# Fitting a minibinder to a YqcC-like protein

How can a binder cover exposed nonpolar side chains while satisfying the charges and backbone groups right beside them? That is the problem posed by this site on the YqcC-like domain-containing protein from Marinomonas, where prolines, valines and aromatic rings lie among acidic and polar residues.

The target sequence, which may be one domain of the protein: MNTAYPMHSRLAELLINVEMVMREGGLWECEPPSEQAMQSNVPFCVDTMSFAQWLRYIMVEKFKVLIEHGAPLPKQCHVSPMAVEAFKEMDPTVLKNLVKRLDKIDQHLSSQTLSDNSVS

The starting minibinder, 79 residues long: SIAKGFAILYRFLKRFEARGVIKPSPEMRELMEELREVVRKMREEGATPRLRRRGFRAAERLFEVADREGYNFFLSGLQ

Predicted starting complex, target first:
Amino acid sequence: MNTAYPMHSRLAELLINVEMVMREGGLWECEPPSEQAMQSNVPFCVDTMSFAQWLRYIMVEKFKVLIEHGAPLPKQCHVSPMAVEAFKEMDPTVLKNLVKRLDKIDQHLSSQTLSDNSVS
Amino acid sequence: SIAKGFAILYRFLKRFEARGVIKPSPEMRELMEELREVVRKMREEGATPRLRRRGFRAAERLFEVADREGYNFFLSGLQ
Repeated sequence: MNTAYPMHSRLAELLINVEMVMREGGLWECEPPSEQAMQSNVPFCVDTMSFAQWLRYIMVEKFKVLIEHGAPLPKQCHVSPMAVEAFKEMDPTVLKNLVKRLDKIDQHLSSQTLSDNSVS
Repeated sequence: SIAKGFAILYRFLKRFEARGVIKPSPEMRELMEELREVVRKMREEGATPRLRRRGFRAAERLFEVADREGYNFFLSGLQ
């Protein structure tokens, strides 16, 4: 475990939980977007891909890269409210579980400014 | 569909406004309403190439304005 990057280590754990919930809900098995679609300049790539594709192929992958390199993490994250709007018509139990896991990521990233309080 | 995607984005921003997370500037509000209008027209006329370009430009500009005004909702460092 890399103790020099506790925020990154925790994020890695949270990403595993998101994948698990997405697999349980049948959301993980979405097709990769085209390279062109992944380069959208529109928020959440709403013009070129589904939100499940954005979660798996944009968010999860880019967070993995940030974790791998110990790079700065976003200090604000509001992915859970987007999931609520994007998936409003899905099975409420699946949506609730996914939103719960995304809330954990949102809260974790938003708490970063105080992460060093417990160092040592 | 592209119309559904723009509608989701509009509702996401309206949710944040209702919660007081954002206070849209006049420019940001104009772009939000433009996006809503594009969606309305797409529902009536279909997602014609002209409406697609109009919606894309509104959403892209909205991303730029929101970022400039300090709203990091869109995780710009990830896209």

The binder meets the site with helix 1, helix 3 and a C-terminal loop. All structures and effects on binding described here come from prediction, and none from experiment. Each mutant carries one substitution and is compared with the template, the best design up to that point.

## 1. I2W

Binder I2, at the start of helix 1, rests against target D47. Is I2W a gain, a loss or a wash?

A predicted loss, so the template stays. The mutant cannot be placed on the target with confidence. The indole may be too bulky here, but there are no reliable contacts to confirm that.

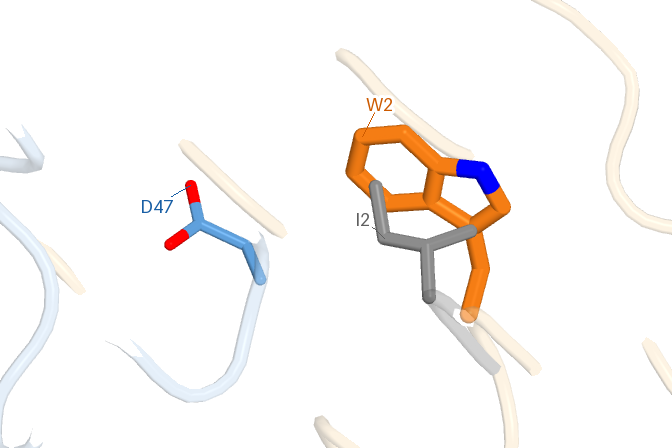
I2W near target D47, with the old side chain gray, the new one orange and target residues blue. These views use one predicted model apiece and draw its polar contacts as dashes; the text counts only contacts that most of the models share.

## 2. I2T

How does I2T, which shortens that same neighbor of target D47, affect recognition of the target?

Predicted recognition looks essentially the same, and I2 is kept. Threonine only grazes D47, which suggests that the isoleucine's contact contributes little.

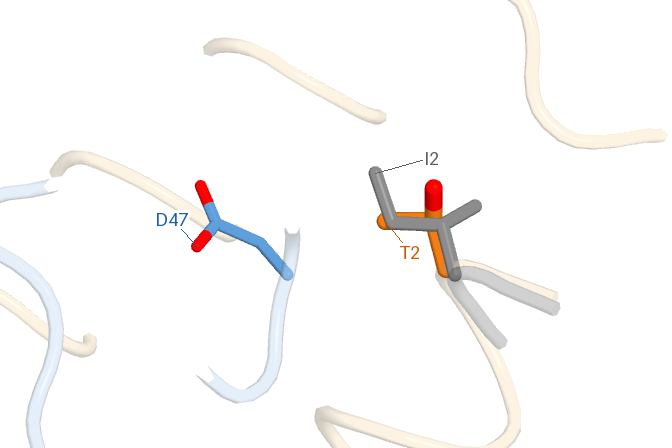
I2T near target D47.

## 3. F73I

F73, in the binder's C-terminal loop, lies against target H78. Would F73I hurt the binder's grip?

No, it is predicted to improve it greatly, and this mutant becomes the template. I73 still meets H78, while binder F63 gains contacts with target N41 and V42, and binder Q79 with target C45. The smaller, branched side chain may let both the loop and helix 3 settle more closely onto the target.

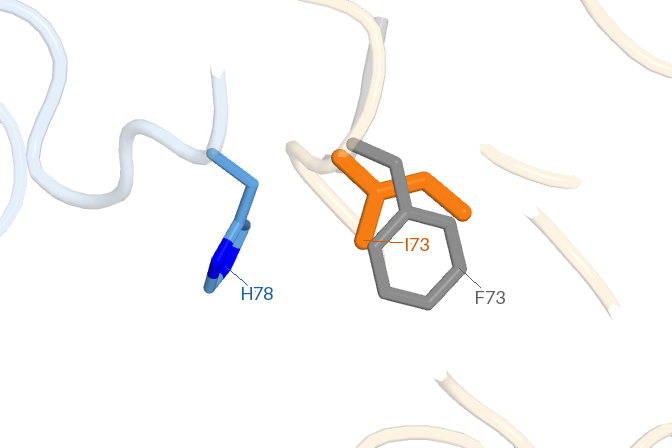
F73I with target H78.

## 4. F6L

In this template, F6 on helix 1 only brushes target V46. What does F6L do to the strength of the complex?

Nothing notable in the prediction, so F6 stays. Leucine makes no consistent contact with the target, and losing so marginal an interaction apparently costs little.

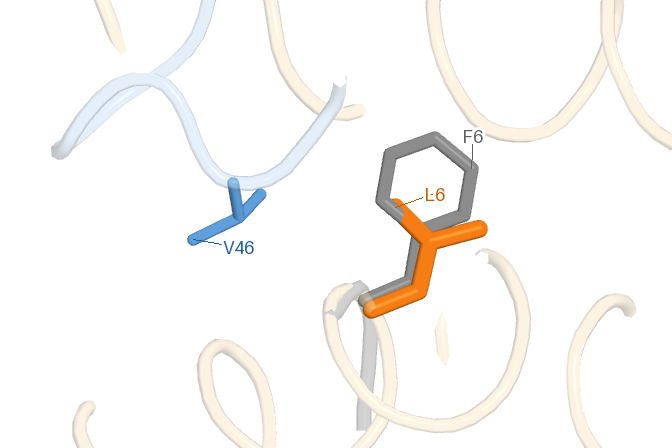
F6L with target V46.

## 5. F74N

The ring of binder loop residue F74 sits against target P43 and F44. Is the F74N mutant a stronger binder than the template?

No, it is predicted to be weaker and is set aside. N74 reaches P43 but not F44, and binder F63 loses its contacts with target N41 and V42. A small amide is probably a poor cover for two nonpolar rings, and the loosening seems to spread to helix 3.

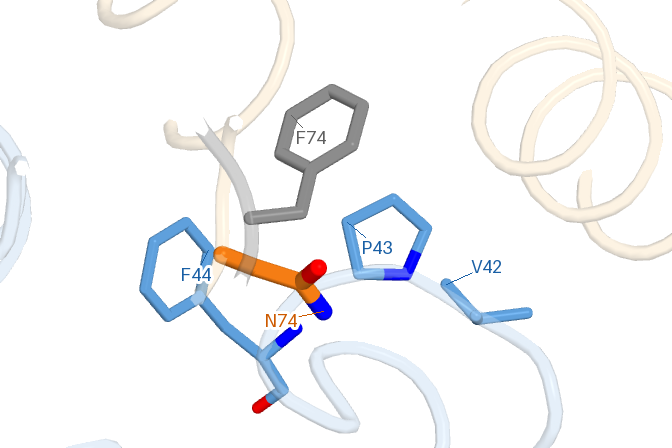
F74N with target V42, P43 and F44.

## 6. N72L

N72, in the same binder loop, makes only glancing contact with target Q76 and H78. Does N72L come out as a gain, a loss or a wash?

A large predicted loss, and N72 stays. No dependable binding arrangement emerges, and the faint original contacts do not explain the drop. One possibility is that the loop needs a polar side chain here to hold its shape.

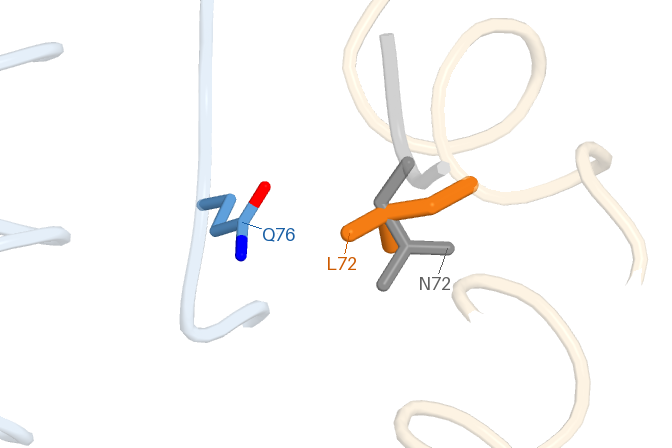
N72L near target Q76.

## 7. F63R

Binder F63, on helix 3, lies across target N41, V42 and P43. What happens to recognition with F63R?

Predicted recognition improves, and R63 joins the template. Arginine keeps the P43 contact and forms a hydrogen bond to the backbone of N41. It plausibly suits this target loop because its aliphatic stem can lie against proline while its tip satisfies an exposed backbone carbonyl.

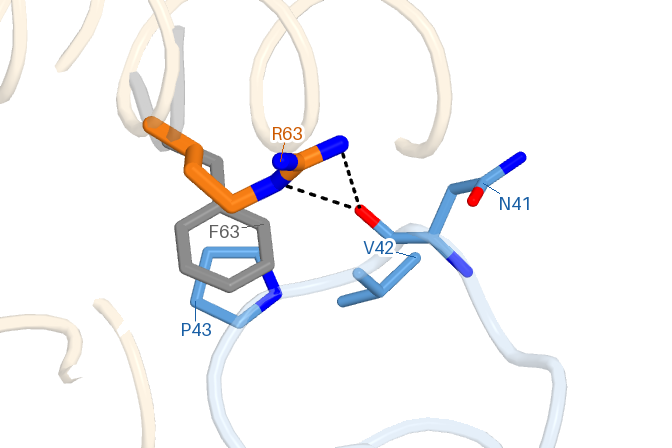
F63R with target N41, V42 and P43.

## 8. R19V

Binder R19, late in helix 1, leans on target P81. Would R19V loosen the binder's hold?

Yes, it is expected to weaken binding greatly, so R19 is retained. The binder adopts a different pose, in which V19 touches target E85. Valine may be too short to maintain the original arrangement, and its branching near the backbone is also unfavorable in a helix.

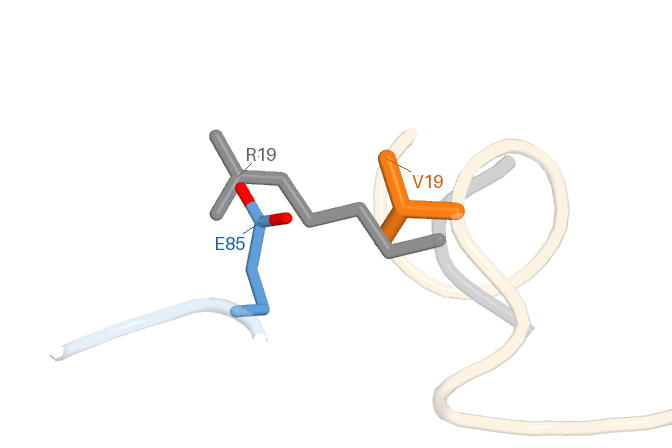
R19V with target E85, the old binder laid onto the new pose.

## 9. A59F

The methyl group of binder A59, on helix 3, meets target V42. How does A59F change the strength of the complex?

It weakens it sharply in the prediction, and alanine stays. F59 touches both V42 and P43 on the target, and binder N72 gains a backbone hydrogen bond to target Q76, so the contacts alone do not account for the loss. The ring may crowd a place where the helix needs to approach closely.

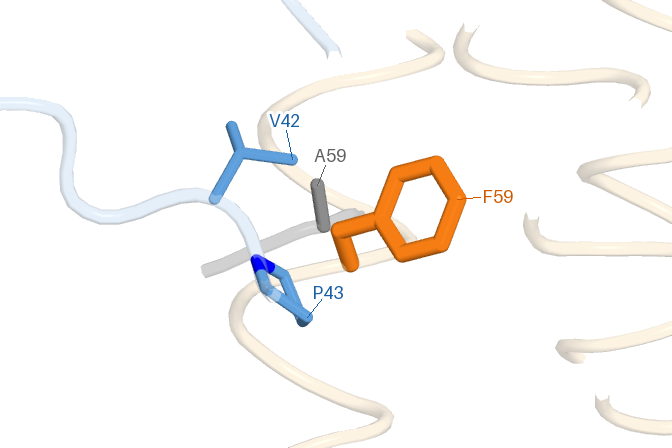
A59F with target V42 and P43.

## 10. R15Y

R15, on binder helix 1, contacts target P81 and V84 and forms a salt bridge with E85. Does the R15Y mutant bind more strongly than the template?

No, it is predicted to be equivalent, and R15 stays. Tyrosine retains only the P81 contact. The salt bridge therefore seems dispensable, as surface ion pairs often are when water competes for both charges.

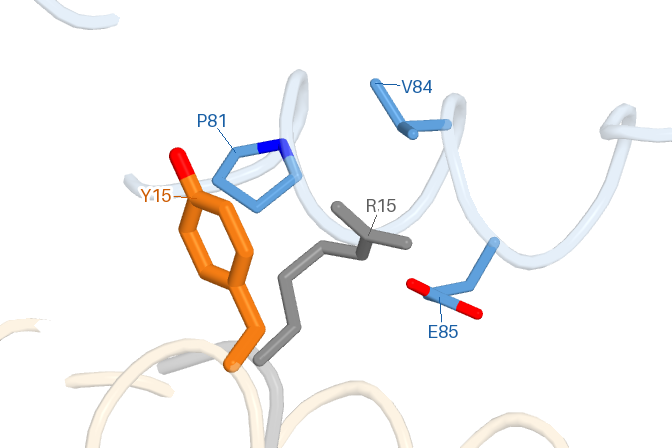
R15Y with target P81, V84 and E85.

## 11. F56R

Binder F56, on helix 3, sits against target V42 and D47. A quick check on F56R: gain, loss or wash?

A large predicted gain, and the mutant becomes the template. R56 touches the same residues, so no new contact explains the improvement. A flexible side chain with a polar end is probably a better neighbor for the D47 carboxylate than a phenyl ring, while its stem can still cover V42.

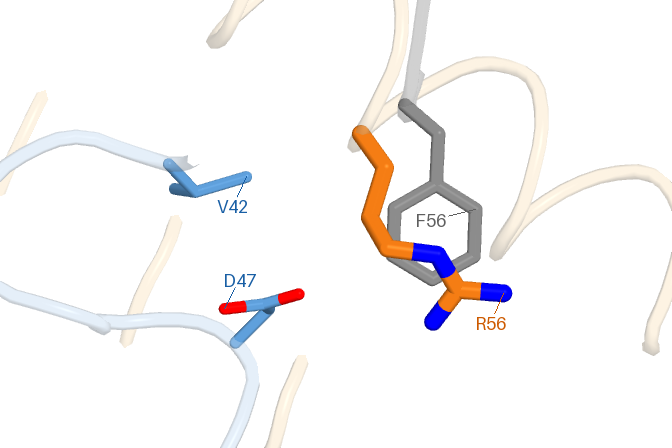
F56R with target V42 and D47.

## 12. N72H

Binder loop residue N72 now rests against target Q76. How well is the target recognized after N72H?

About as well as before, by prediction, and the template is unchanged. Histidine keeps the Q76 contact. Set beside the leucine result, this suggests that the position accepts different shapes provided the side chain is polar.

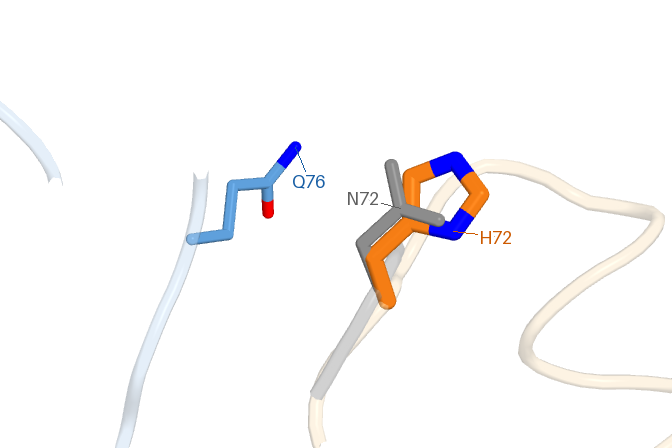
N72H with target Q76.

## 13. R56Q

Binder R56 lies alongside target V42 and D47. Would removing its charge with R56Q hurt the grip?

No, binding is expected to hold steady, and R56 stays. Glutamine keeps both contacts and donates a hydrogen bond to D47. The advantage over phenylalanine thus appears to come from polarity, with no strict need for a positive charge.

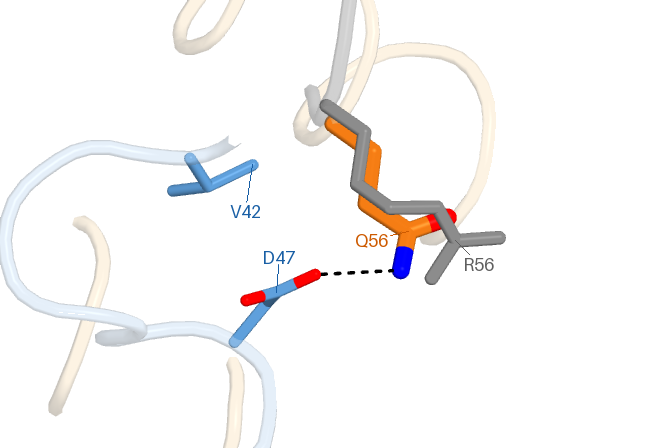
R56Q with target V42 and D47.

## 14. R56K

What does R56K, which keeps the charge of the binder arginine touching target V42 and D47, do to the complex?

Its predicted strength hardly changes, so arginine is kept. Lysine only skims those residues, while binder L78 gains a backbone hydrogen bond to target K62. This too fits the idea that several long, polar side chains can serve at position 56.

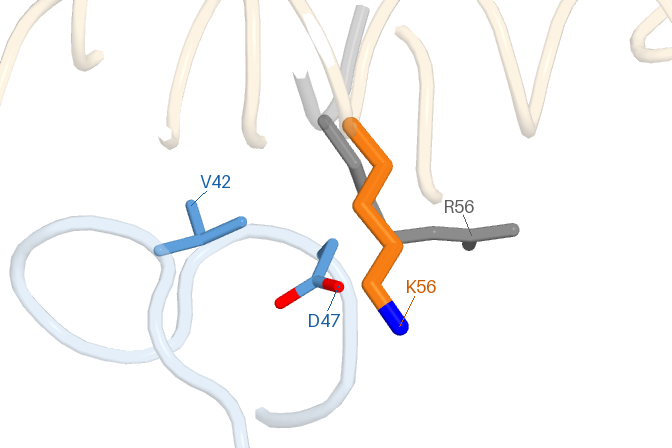
R56K with target V42 and D47.

## 15. E60K

E60, on binder helix 3, contacts target N41. Is the charge-reversed E60K mutant a stronger binder than the template?

No, the two are computed to be equivalent, and E60 stays. Lysine still meets N41, and binder L75 picks up a contact with target W54. The sign of the charge seems unimportant beside the neutral amide of N41.

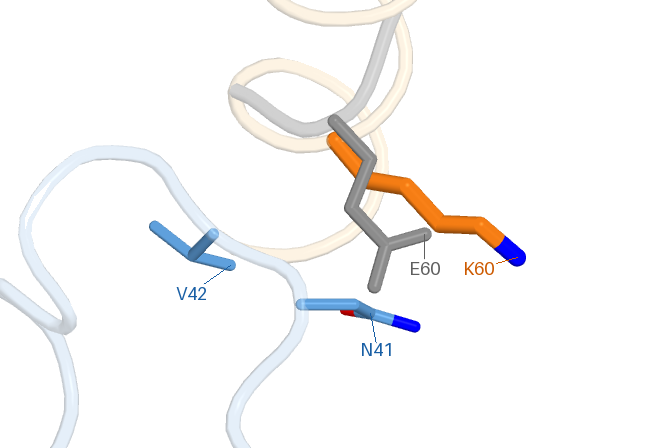
E60K with target N41 and V42.

## 16. R11A

Binder R11, on helix 1, lies against target E85, forming a salt bridge with it and a hydrogen bond to its backbone, but is also close to the like charge of target K88. Is R11A a gain, a loss or a wash?

A predicted wash, and R11 remains. Alanine still touches E85 but makes neither polar interaction. Relief from repulsion by K88 may offset what is lost.

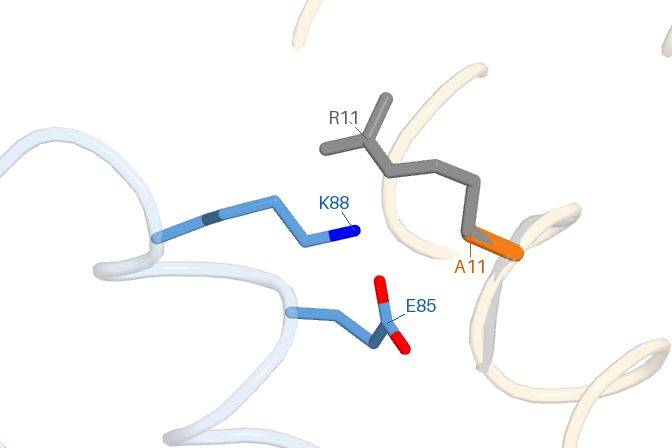
R11A with target E85 and K88.

## 17. R15K

Binder R15 touches target P81 and V84 and pairs with E85. What is the effect of R15K on recognition?

Predicted recognition is essentially unchanged, and so is the template. Lysine keeps the salt bridge and gives up the other contacts. Since tyrosine does as well without the bridge, no single interaction at this position appears decisive.

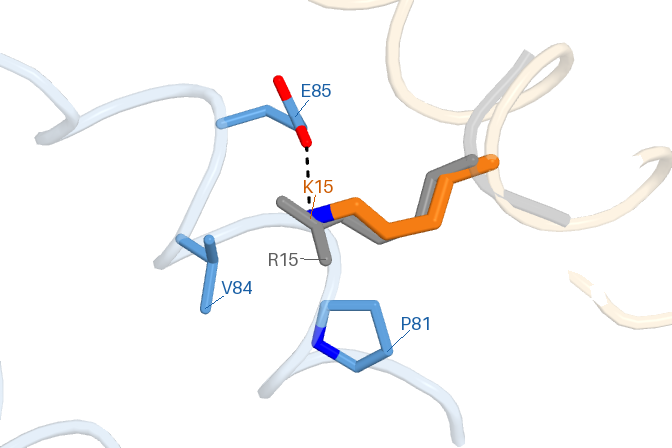
R15K with target P81, V84 and E85.

## 18. F16M

F16, on binder helix 1, presses against target H78 and P81. Would F16M weaken the binder's grip?

No, it is predicted to improve it, and M16 enters the template. Methionine keeps both contacts, and on helix 3, binder R56 now forms a salt bridge with target D47. The flexible thioether may fit the two target rings better than a rigid phenyl group does, letting the binder adjust its seating.

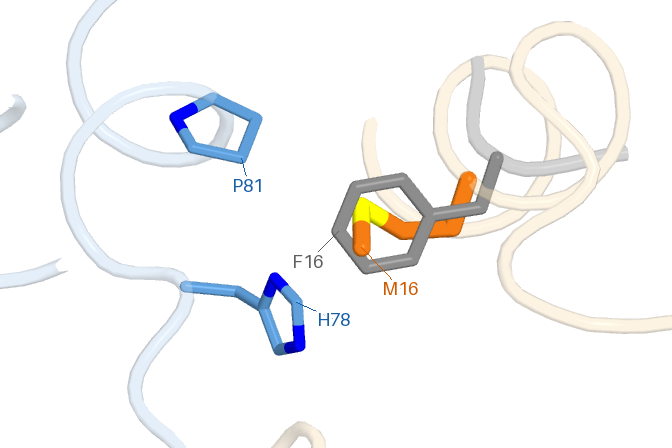
F16M with target H78 and P81.

## 19. F12Y

Binder F12, in the middle of helix 1, nestles among target F44, H78, P81 and M82. What does F12Y do to the strength of the complex?

Nothing notable is predicted, and F12 stays. Tyrosine keeps the contacts with F44, P81 and M82 and forms a hydrogen bond to the backbone of H78. That bond may only repay the cost of taking the hydroxyl out of water.

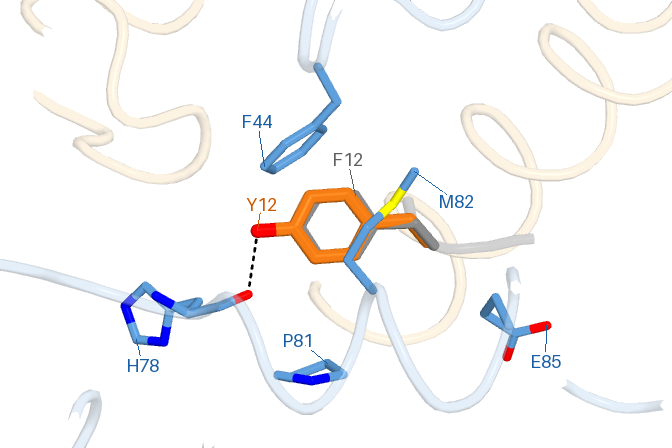
F12Y with target F44, H78, P81, M82 and E85.

## What does this target want from a binder?

The best design overall combines F16M, F56R, F63R and F73I, and is predicted to bind far better than the start.

Its sequence: SIAKGFAILYRFLKRMEARGVIKPSPEMRELMEELREVVRKMREEGATPRLRRRGRRAAERLREVADREGYNIFLSGLQ

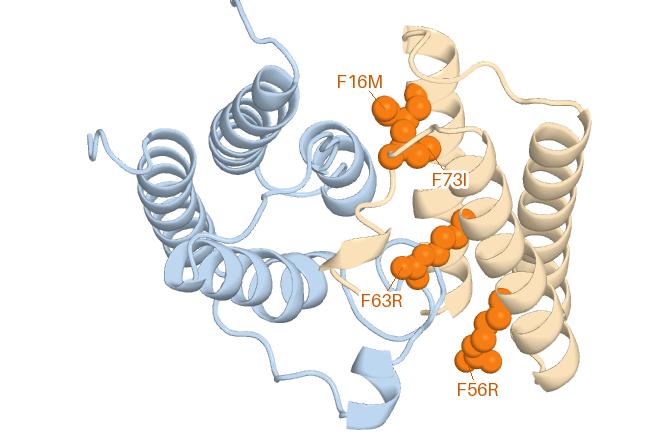
The final complex, with the target pale blue, the binder pale orange and the side chains that differ from the start as orange spheres.

The predictions favor a nonpolar center, with binder F12 and F74 covering the target surface formed by P43, F44, P81 and M82. Position 12 accepts either phenylalanine or tyrosine, while position 74 fares worse with a small amide. Beside target H78, methionine at binder position 16 and isoleucine at 73 are preferred to phenylalanine. Binder I8, L9, L75 and L78 add nonpolar contacts, and Q79 forms hydrogen bonds to target W54 and the backbone of V42 and F44, although no mutant tests these positions.

Along the target loop from N41 to D47, the predictions favor long side chains with polar ends: arginine at binder position 63, and arginine, glutamine or lysine at 56. They also favor keeping a small residue at 59, arginine at 19 and a polar residue at 72. Binder positions 6, 11, 15 and 60 tolerate the substitutions tried, and neither salt bridge to target E85 appears essential on its own.

The changes to avoid, by prediction, are a bulky ring at binder position 2 or 59, valine at 19, leucine at 72 and asparagine at 74. Every substitution carried forward replaces a phenylalanine, which suggests reserving aromatic rings for the nonpolar center and using slimmer or more polar side chains where the target's surface is mixed.